Antibody Fv designs against a Kribbella recombinase domain

A glutamine on one of the target's helices stood out at this site, because both chains of the starting antibody Fv formed hydrogen bonds to it. The target was a resolvase/invertase-type recombinase catalytic domain-containing protein from Kribbella. All structures and binding outcomes described here were computed, not measured.

Target sequence: MNPADDLDEELFDDVTRPLLVGYIRRGLLSTEDEIAELETDMAVFARLEGYSMGYTYVEYSERTSAALEALVASIGNQENVAVVIPSPLHFLSTAGPLNLRQAFEQATGARVHLLAL

Starting Fv: VH: EVQLQQSGAELVKPGASVKLSCKASGYTLSASRIYWVKQRPGQGPEWIGEIKVGTGNAKFNEKFKSKATLTVDKSSSTAYIQLSSLTSEDSAVYYCSSLVIDFSEDGLSSYWGQGTTLTVSS VL: DVVMTQTPKFLLVSAGDRVTITCKASQSVNNNLAWYQQKPGQSPKLLIYYASNRKTGVPDRFTGSGYGTDFTFTISAVQAEDLAVYFCQQDNGNSITFGGGTKLEIK

Folding the sequences together gives this model.
């Protein structure tokens, strides 16, 4: 009789949905338009996985990690935050072959998700 | 680079409480977690818990949940551990430590304070 | 909690000897295993992380291997300056646990 009363309670709970932030290395993409496509995919991922989609950090420099450092600083000020990247290649170390995804999760406590592309 | 400076040695009586400090310096500490380790002579270290500096939220080893309280003063970048209802089994060296992302070669760097000796004696 | 069983508890060796230390986890920790050196009166120093990755500046004689539950730390040719306690540490994201330690003494 009251279908509107079937609203998802987690949408109206006192608990805020966990934040999802994106990270993209521009140099791994062929075109700038792919950023918008990935941001759309990240927003869909966030909705499906129960996150609130936040900012997407884009690393334009191939020589520095300034956007990644900004992401780390942002996480330090928030609880229940996770990260999404398009593939493991976006978290490759610029100094060597180490997989920064594992180091990132261990140091920050934030889960790193991969898009299923 | 990151440095962790701990407070000086403490001598306290059984049943008292004590608060130990760990002052952090360096660029990455607002993004880091500080964890605390107990080490008694001749024994392996024990993880007590950790605290996220930017939020003040703590997580504990179950063994220490009723013994330890973790807090942080973000403005001074200082983490604290308070140990309550002290007994001689609480006599140990207490370390603070942080695991930080190293964007250079290794991906991780581990920083440790110099340790604080706590002696609980009647 | 993951229990880390470290053996042996002590070693007395000669300079140039090969040293092997083992840590066994009560459940899989994948490669989330580190090795620390603690010289007398000092704080622990990270030597190896992710089971086999040597920290920058750590000499080549220190190596680690393993995955899952069985981990090995080796000093290929011990030097006098290697006198220390060595211990493993796991971090499975839920808790941190340490091995009991191995005291290395050199004749």
């Amino acid at each position: 009789m009251n279908p509107a009363d079937d609203l998802d309670e987690e949408l109206f709970d006192d608990v805020t949905r966990p934040l999802l932030v994106g990270y993209i290395r521009r140099g791994l993409l062929s075109t700038e338009d792919e950023i918008a496509e990935l941001e759309t995919d990240m927003a869909v991922f966030a909705r499906l996985e129960g996150y609130s989609m936040g900012y997407t950090y884009v690393e334009y420099s191939e020589r520095t990690s300034a956007a990644l450092e900004a992401l780390v600083a942002s996480i330090g000020n928030q609880e229940n935050v996770a990260v999404v990247i398009p593939s493991p290649l976006h978290f490759l170390s610029t100094a060597g072959p180490l997989n920064l995804r594992q180091a990132f999760e261990q140091a920050t406590g934030a889960r790193v998700h991969l898009l299923a592309l | 680079e990151v440095q962790l400076q701990q407070s000086g040695a403490e001598l306290v009586k059984p049943g008292a409480s004590v608060k130990l400090s760990c002052k952090a310096s360096g660029y990455t500490l607002s993004a880091s977690r500080i964890y605390w380790v107990k080490q008694r002579p001749g024994q392996g270290p024990e993880w007590i818990g950790e605290i996220k500096v930017g939020t003040g939220n703590a997580k504990f080893n179950e063994k220490f949940k009723s013994k330890a309280t973790l807090t942080v003063d973000k403005s001074s970048s200082t983490a604290y551990i308070q140990l309550s209802s002290l007994t001689s089994e609480d006599s140990a060296v207490y370390y603070c430590s942080s695991l930080v992302i190293d964007f250079s070669e290794d991906g991780l760097s581990s920083y440790w304070g110099q340790g604080t000796t706590l002696t609980v004696s009647s | 909690d993951v229990v880390m069983t470290q053996t042996p508890k002590f070693l007395l060796v000669s300079a140039g000897d090969r040293v092997t230390i083992t840590c066994k986890a009560s459940q899989s920790v994948n490669n989330n295993l580190a090795w620390y050196q603690q010289k007398p009166g000092q704080s622990p120093k990270l030597l190896i992380y992710y089971a086999s990755n040597r920290k920058t500046g750590v000499p080549d004689r220190f190596t680690g291997s393993g995955y899952g539950t069985d981990f090995t730390f080796t000093i290929s040719a011990v030097q006098a300056e290697d006198l220390a306690v060595y211990f493993c540490q796991q971090d499975n994201g839920n808790s941190i646990t340490f091995g009991g330690g191995t005291k290395l003494e050199i004749k």

Binder residues are marked HC (heavy chain) or LC (light chain), and unmarked residues belong to the target. Numbering is sequential along each chain and follows no antibody scheme.

That glutamine, Q106, hydrogen-bonded with LC Y50, LC D91 and, through its backbone, HC R33. Nearby, Q102 bonded with LC N31 and LC N32. CDR-H3 covered helical residues including L68, V72, F104 and A107, while CDR-H2 met the stretch from I75 to E79. Each mutant was built on the best design so far, called the template.

The HC A31→S, HC N57→K and HC D106→Y variant was predicted to bind about as tightly as the template, and was not kept. HC Y106 lay against L92, S93 and L100, where the aspartate had only grazed L98. However, HC S31 sat more loosely on V72, and hydrogen bonds were lost from HC positions 55 and 57 to E79 and from LC Y50 to Q102 and Q106. Gains and losses may have cancelled.

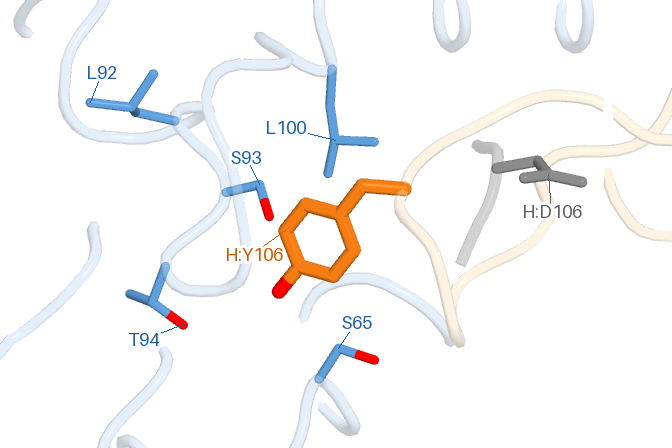
HC D106→Y is shown near L92, S93 and L100 with the old binder laid onto the new pose, the old side chain gray, the new one orange and target residues blue. Each close-up shows one of several predicted models, with close polar atoms joined by dashes; the description keeps to bonds found in a majority of the models.

The HC G54→P, HC L99→Y and LC Y50→F form gripped the target less tightly in the prediction and was dropped. The proline settled against G76 and HC Y99 reached A107, but HC K52 lost its bonds to the I75 and Q78 backbone. LC F50, lacking a hydroxyl, still rested on Q102 and A103 but no longer bonded to them or to Q106. Either polar loss could have contributed.

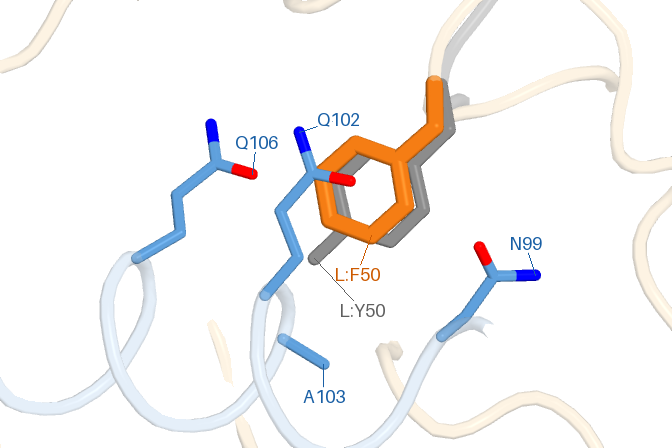
LC Y50→F is shown with N99, Q102, A103 and Q106.

Under HC R33→Q, HC S104→I and LC Y50→S, the predicted affinity hardly moved, and the template stayed. HC Q33 gave up the arginine's bonds to the Q106 and A107 backbone, and the small LC S50 bonded only to Q102. New backbone-to-backbone hydrogen bonds, from HC I104 to A95 and HC F103 to T94, may have compensated.

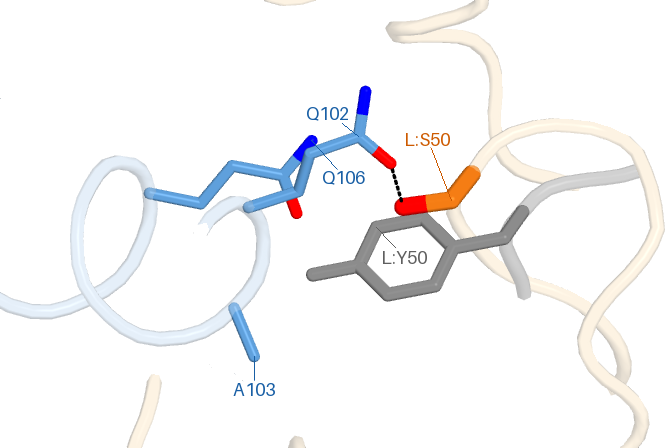
LC Y50→S is shown with Q102, A103 and Q106.

Following HC A31→S, HC S32→Y and HC N57→K, the binder was predicted to bind more strongly, and this mutant became the template. HC S31 stayed against V72 and added hydrogen bonds to the V72 and G76 backbone. HC Y32 covered V72 and A107, where the serine had made no lasting contact. CDR-H2 meanwhile lost bonds to I75 and E79. An aromatic ring over small hydrophobic residues is a plausible source of the gain, but no mutant isolated it.

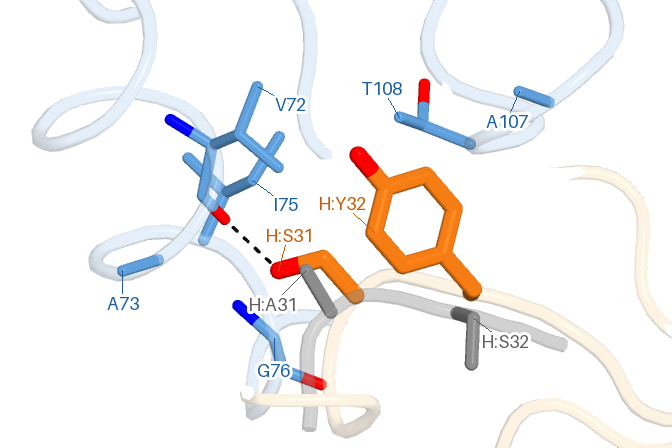
HC A31→S and HC S32→Y are shown near V72, G76, A107 and T108.

The computed outcome of HC R33→F was a more stable complex, and the change was carried forward. The arginine had bonded to the Q106 backbone, whereas the phenylalanine lay across A107, T108 and G109. HC K52 also gained a bond to the T108 backbone. These small residues at the end of a helix probably offered a surface better suited to a flat ring than to a flexible, charged chain.

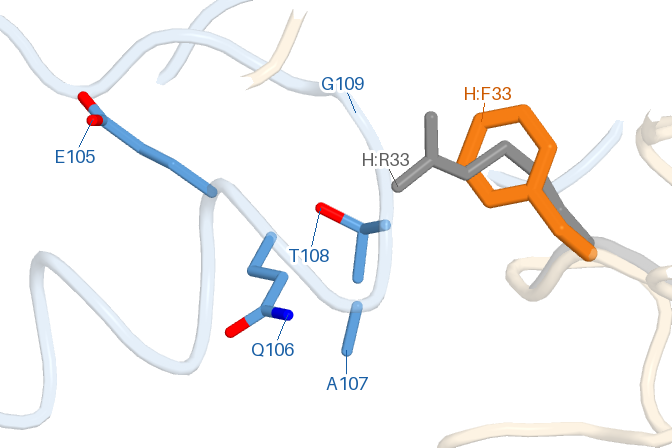
HC R33→F is shown beside the target stretch from E105 to G109.

The binder was next modified through HC T28→I, and its predicted affinity held steady. Neither side chain made lasting contact with the target, and the change was left out.

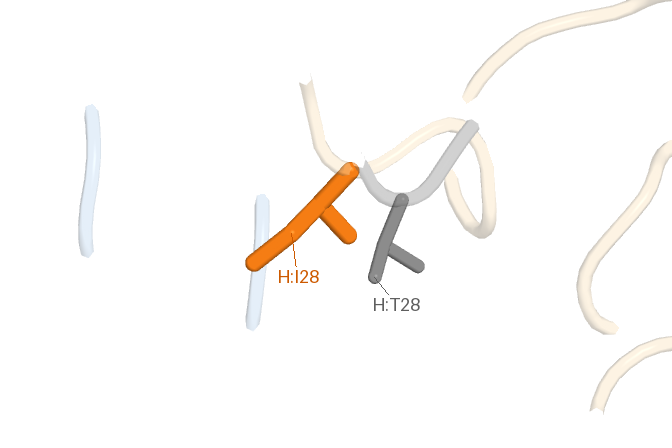
HC T28→I is shown with no target residue close enough to draw.

The HC I101→Y, HC F103→Y and LC Y49→W variant was predicted to bind far less tightly than the template and was discarded. Previously HC I101 had rested on F104 and A107, HC F103 on S65, L68 and E69, and LC Y49 on L98. The mutant could not be placed reliably, so its contacts were unknown. Every change added bulk, which suggests crowding, but none could be blamed individually.

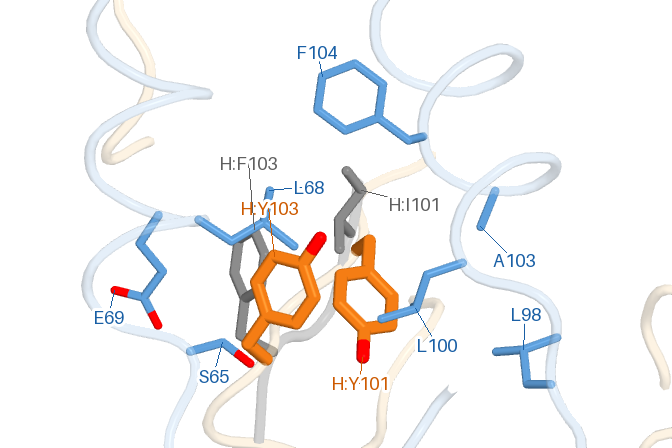
HC I101→Y and HC F103→Y are shown near L68, E69 and F104, with the mutant laid onto the earlier design's pose.

The HC S31→D form had a weaker modelled grip and was not kept. The binder adopted a different pose, in which the aspartate only brushed T94 and A95, and the serine's bonds to V72 and G76 were gone. A hydroxyl can donate a hydrogen bond to a backbone carbonyl while a carboxylate cannot, which may explain the loss.

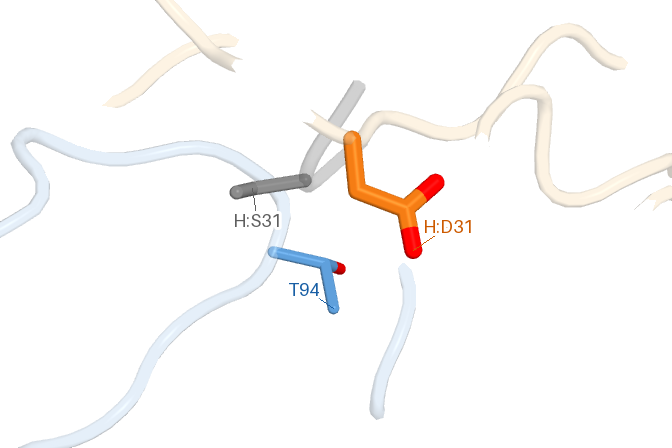
HC S31→D is shown near T94, with the old binder laid onto the new pose.

Under LC N94→R, the computed affinity stayed about level, so the template was retained. This CDR-L3 position had no steady partner on the target before or after.

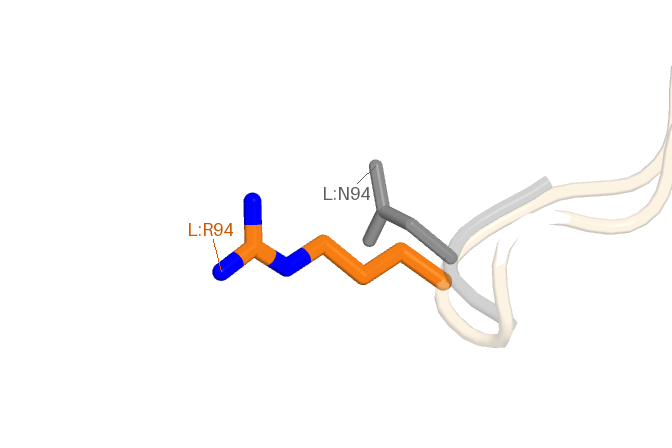
LC N94→R is shown with no target residue in drawing range.

Following HC D106→Y, HC S109→A and LC N94→R, the binder was expected to bind more strongly, and all three changes entered the template. HC Y106 traded the aspartate's hydrogen bond to S93 for broad contact with F91, L92, S93 and L100, although HC I101 slipped off A107. The other changed residues made no lasting contact. The ring's fit to this largely hydrophobic patch is the likeliest explanation, but HC S109→A was never tested separately, and the same tyrosine had brought no net gain in the first mutant.

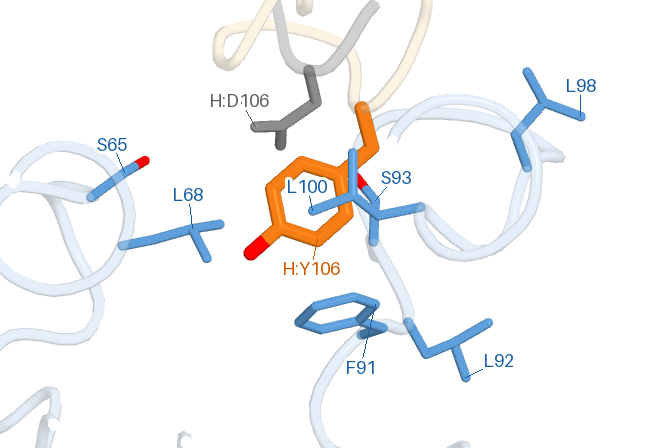
HC D106→Y is shown near F91, L92, S93 and L100.

The predicted outcome of LC S52→T was a complex of about the same stability. Neither residue engaged the target steadily from this spot in CDR-L2, and the template stayed.

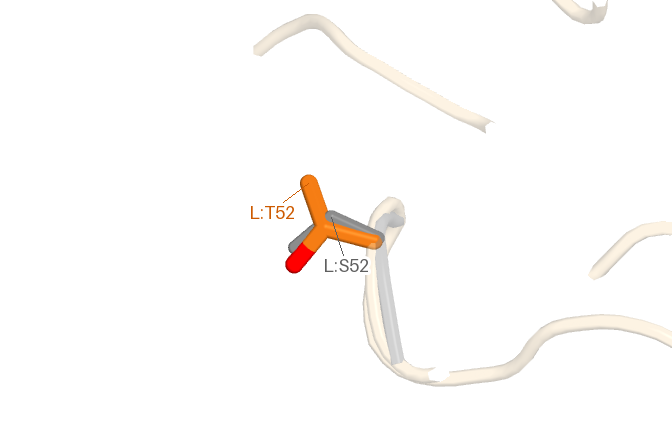
LC S52→T is shown with no target residue near enough to draw.

When the binder was modified through HC T28→I, HC V53→T and LC S52→T, its computed affinity held steady, and none was kept. This time HC I28 reached A73, while both new threonines remained without stable contacts. HC S31 lost its bond to G76, perhaps offsetting the added hydrophobic contact.

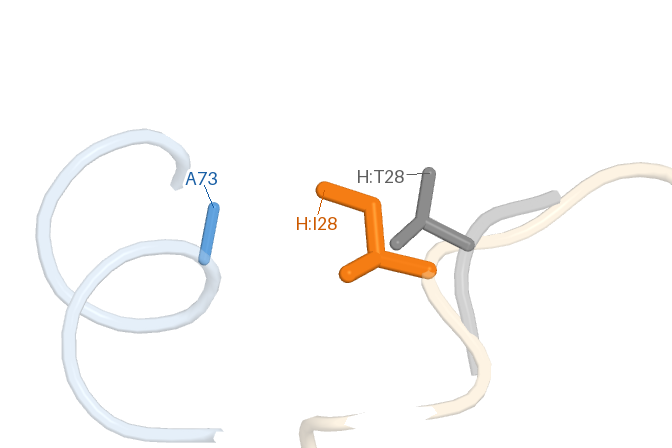
HC T28→I is shown beside A73.

The LC N31→R variant was predicted to bind far less tightly than the template and was rejected. The CDR-L1 asparagine had hydrogen-bonded to Q102, but the arginine found no steady partner, and LC Y50 no longer lay against Q106. A short, neutral amide apparently matched the glutamine in a way the long, charged chain could not.

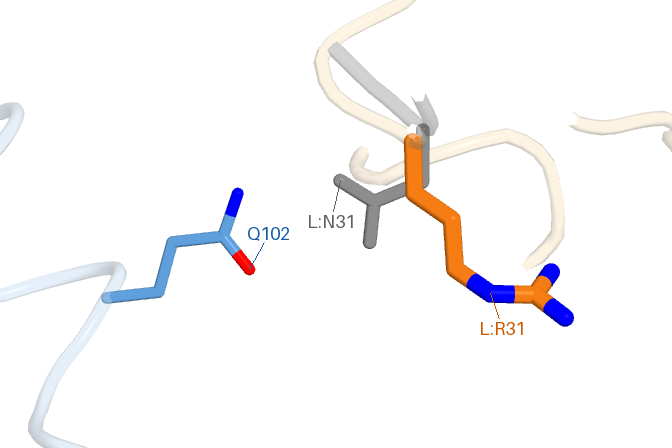
LC N31→R is shown beside Q102.

The HC S30→T form gripped about as tightly in the model and was set aside. The serine had skimmed A73 and G76, and the threonine skimmed only G76, so the extra methyl group seemed to add little at this edge.

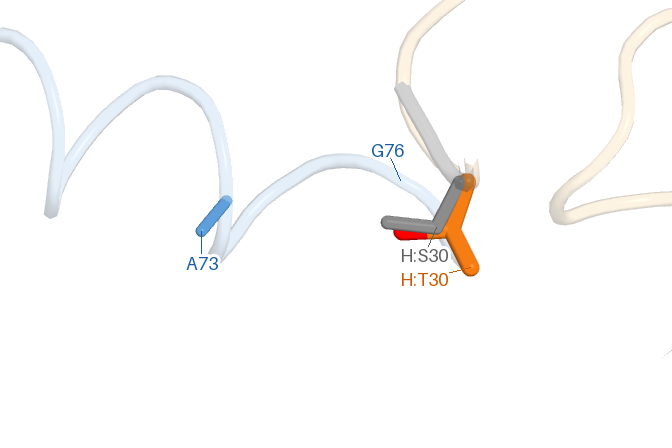
HC S30→T is shown with A73 and G76.

Under HC S31→R, the predicted affinity moved sharply downward, and the serine was retained. The arginine lay against V72 and G76 without bonding to their backbone, and HC Y32 lost contact with T108. Taken with the aspartate result, this suggested that the end of this helix suited a small, neutral hydrogen-bond donor better than either charge.

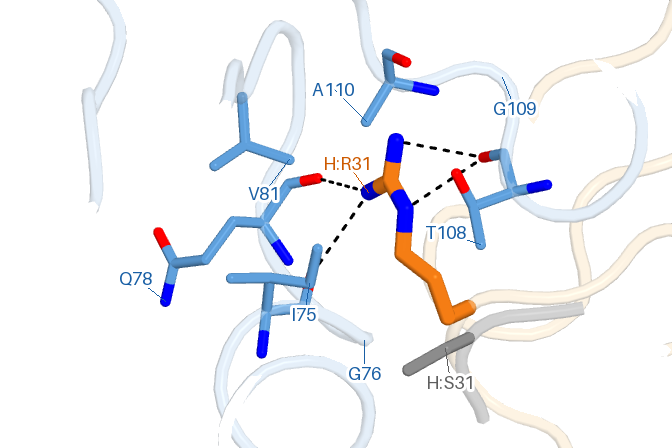
HC S31→R is shown near I75, G76, Q78 and T108.

The best design overall carried HC A31→S, HC S32→Y, HC R33→F, HC N57→K, HC D106→Y, HC S109→A and LC N94→R. It was predicted to bind far better than the starting Fv, and its interface was modelled with confidence.

Final Fv: VH: EVQLQQSGAELVKPGASVKLSCKASGYTLSSYFIYWVKQRPGQGPEWIGEIKVGTGKAKFNEKFKSKATLTVDKSSSTAYIQLSSLTSEDSAVYYCSSLVIDFSEYGLASYWGQGTTLTVSS VL: DVVMTQTPKFLLVSAGDRVTITCKASQSVNNNLAWYQQKPGQSPKLLIYYASNRKTGVPDRFTGSGYGTDFTFTISAVQAEDLAVYFCQQDNGRSITFGGGTKLEIK

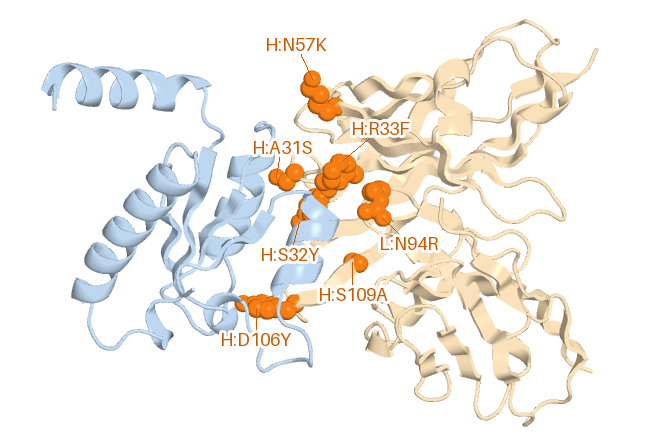
The whole final complex is shown with the target pale blue, the binder pale orange and the side chains that differ from the start as orange spheres.

Against this target, the predictions favored aromatic rings on two surfaces: HC Y32 and HC F33 over V72 and A107 to G109, and probably HC Y106 against F91, L92 and L100. Of these, only HC F33 was tested alone. Hydrophobic HC I101, HC F103 and HC L108 covered the helices at F104, L68 and A103, respectively.

The favored polar contacts came from neutral side chains: a small hydroxyl at HC S31 for the V72 and G76 backbone, and short amides at LC N31 and LC N32 for Q102. LC Y50 offered both a ring and a hydroxyl to Q102, A103 and Q106, although serine was tolerated there alongside other changes. Changes at the margins, such as HC T28, HC S30 and LC S52, made little difference. The predictions argued against a charged residue at HC position 31, arginine at LC position 31, and enlarging HC I101, HC F103 and LC Y49 together.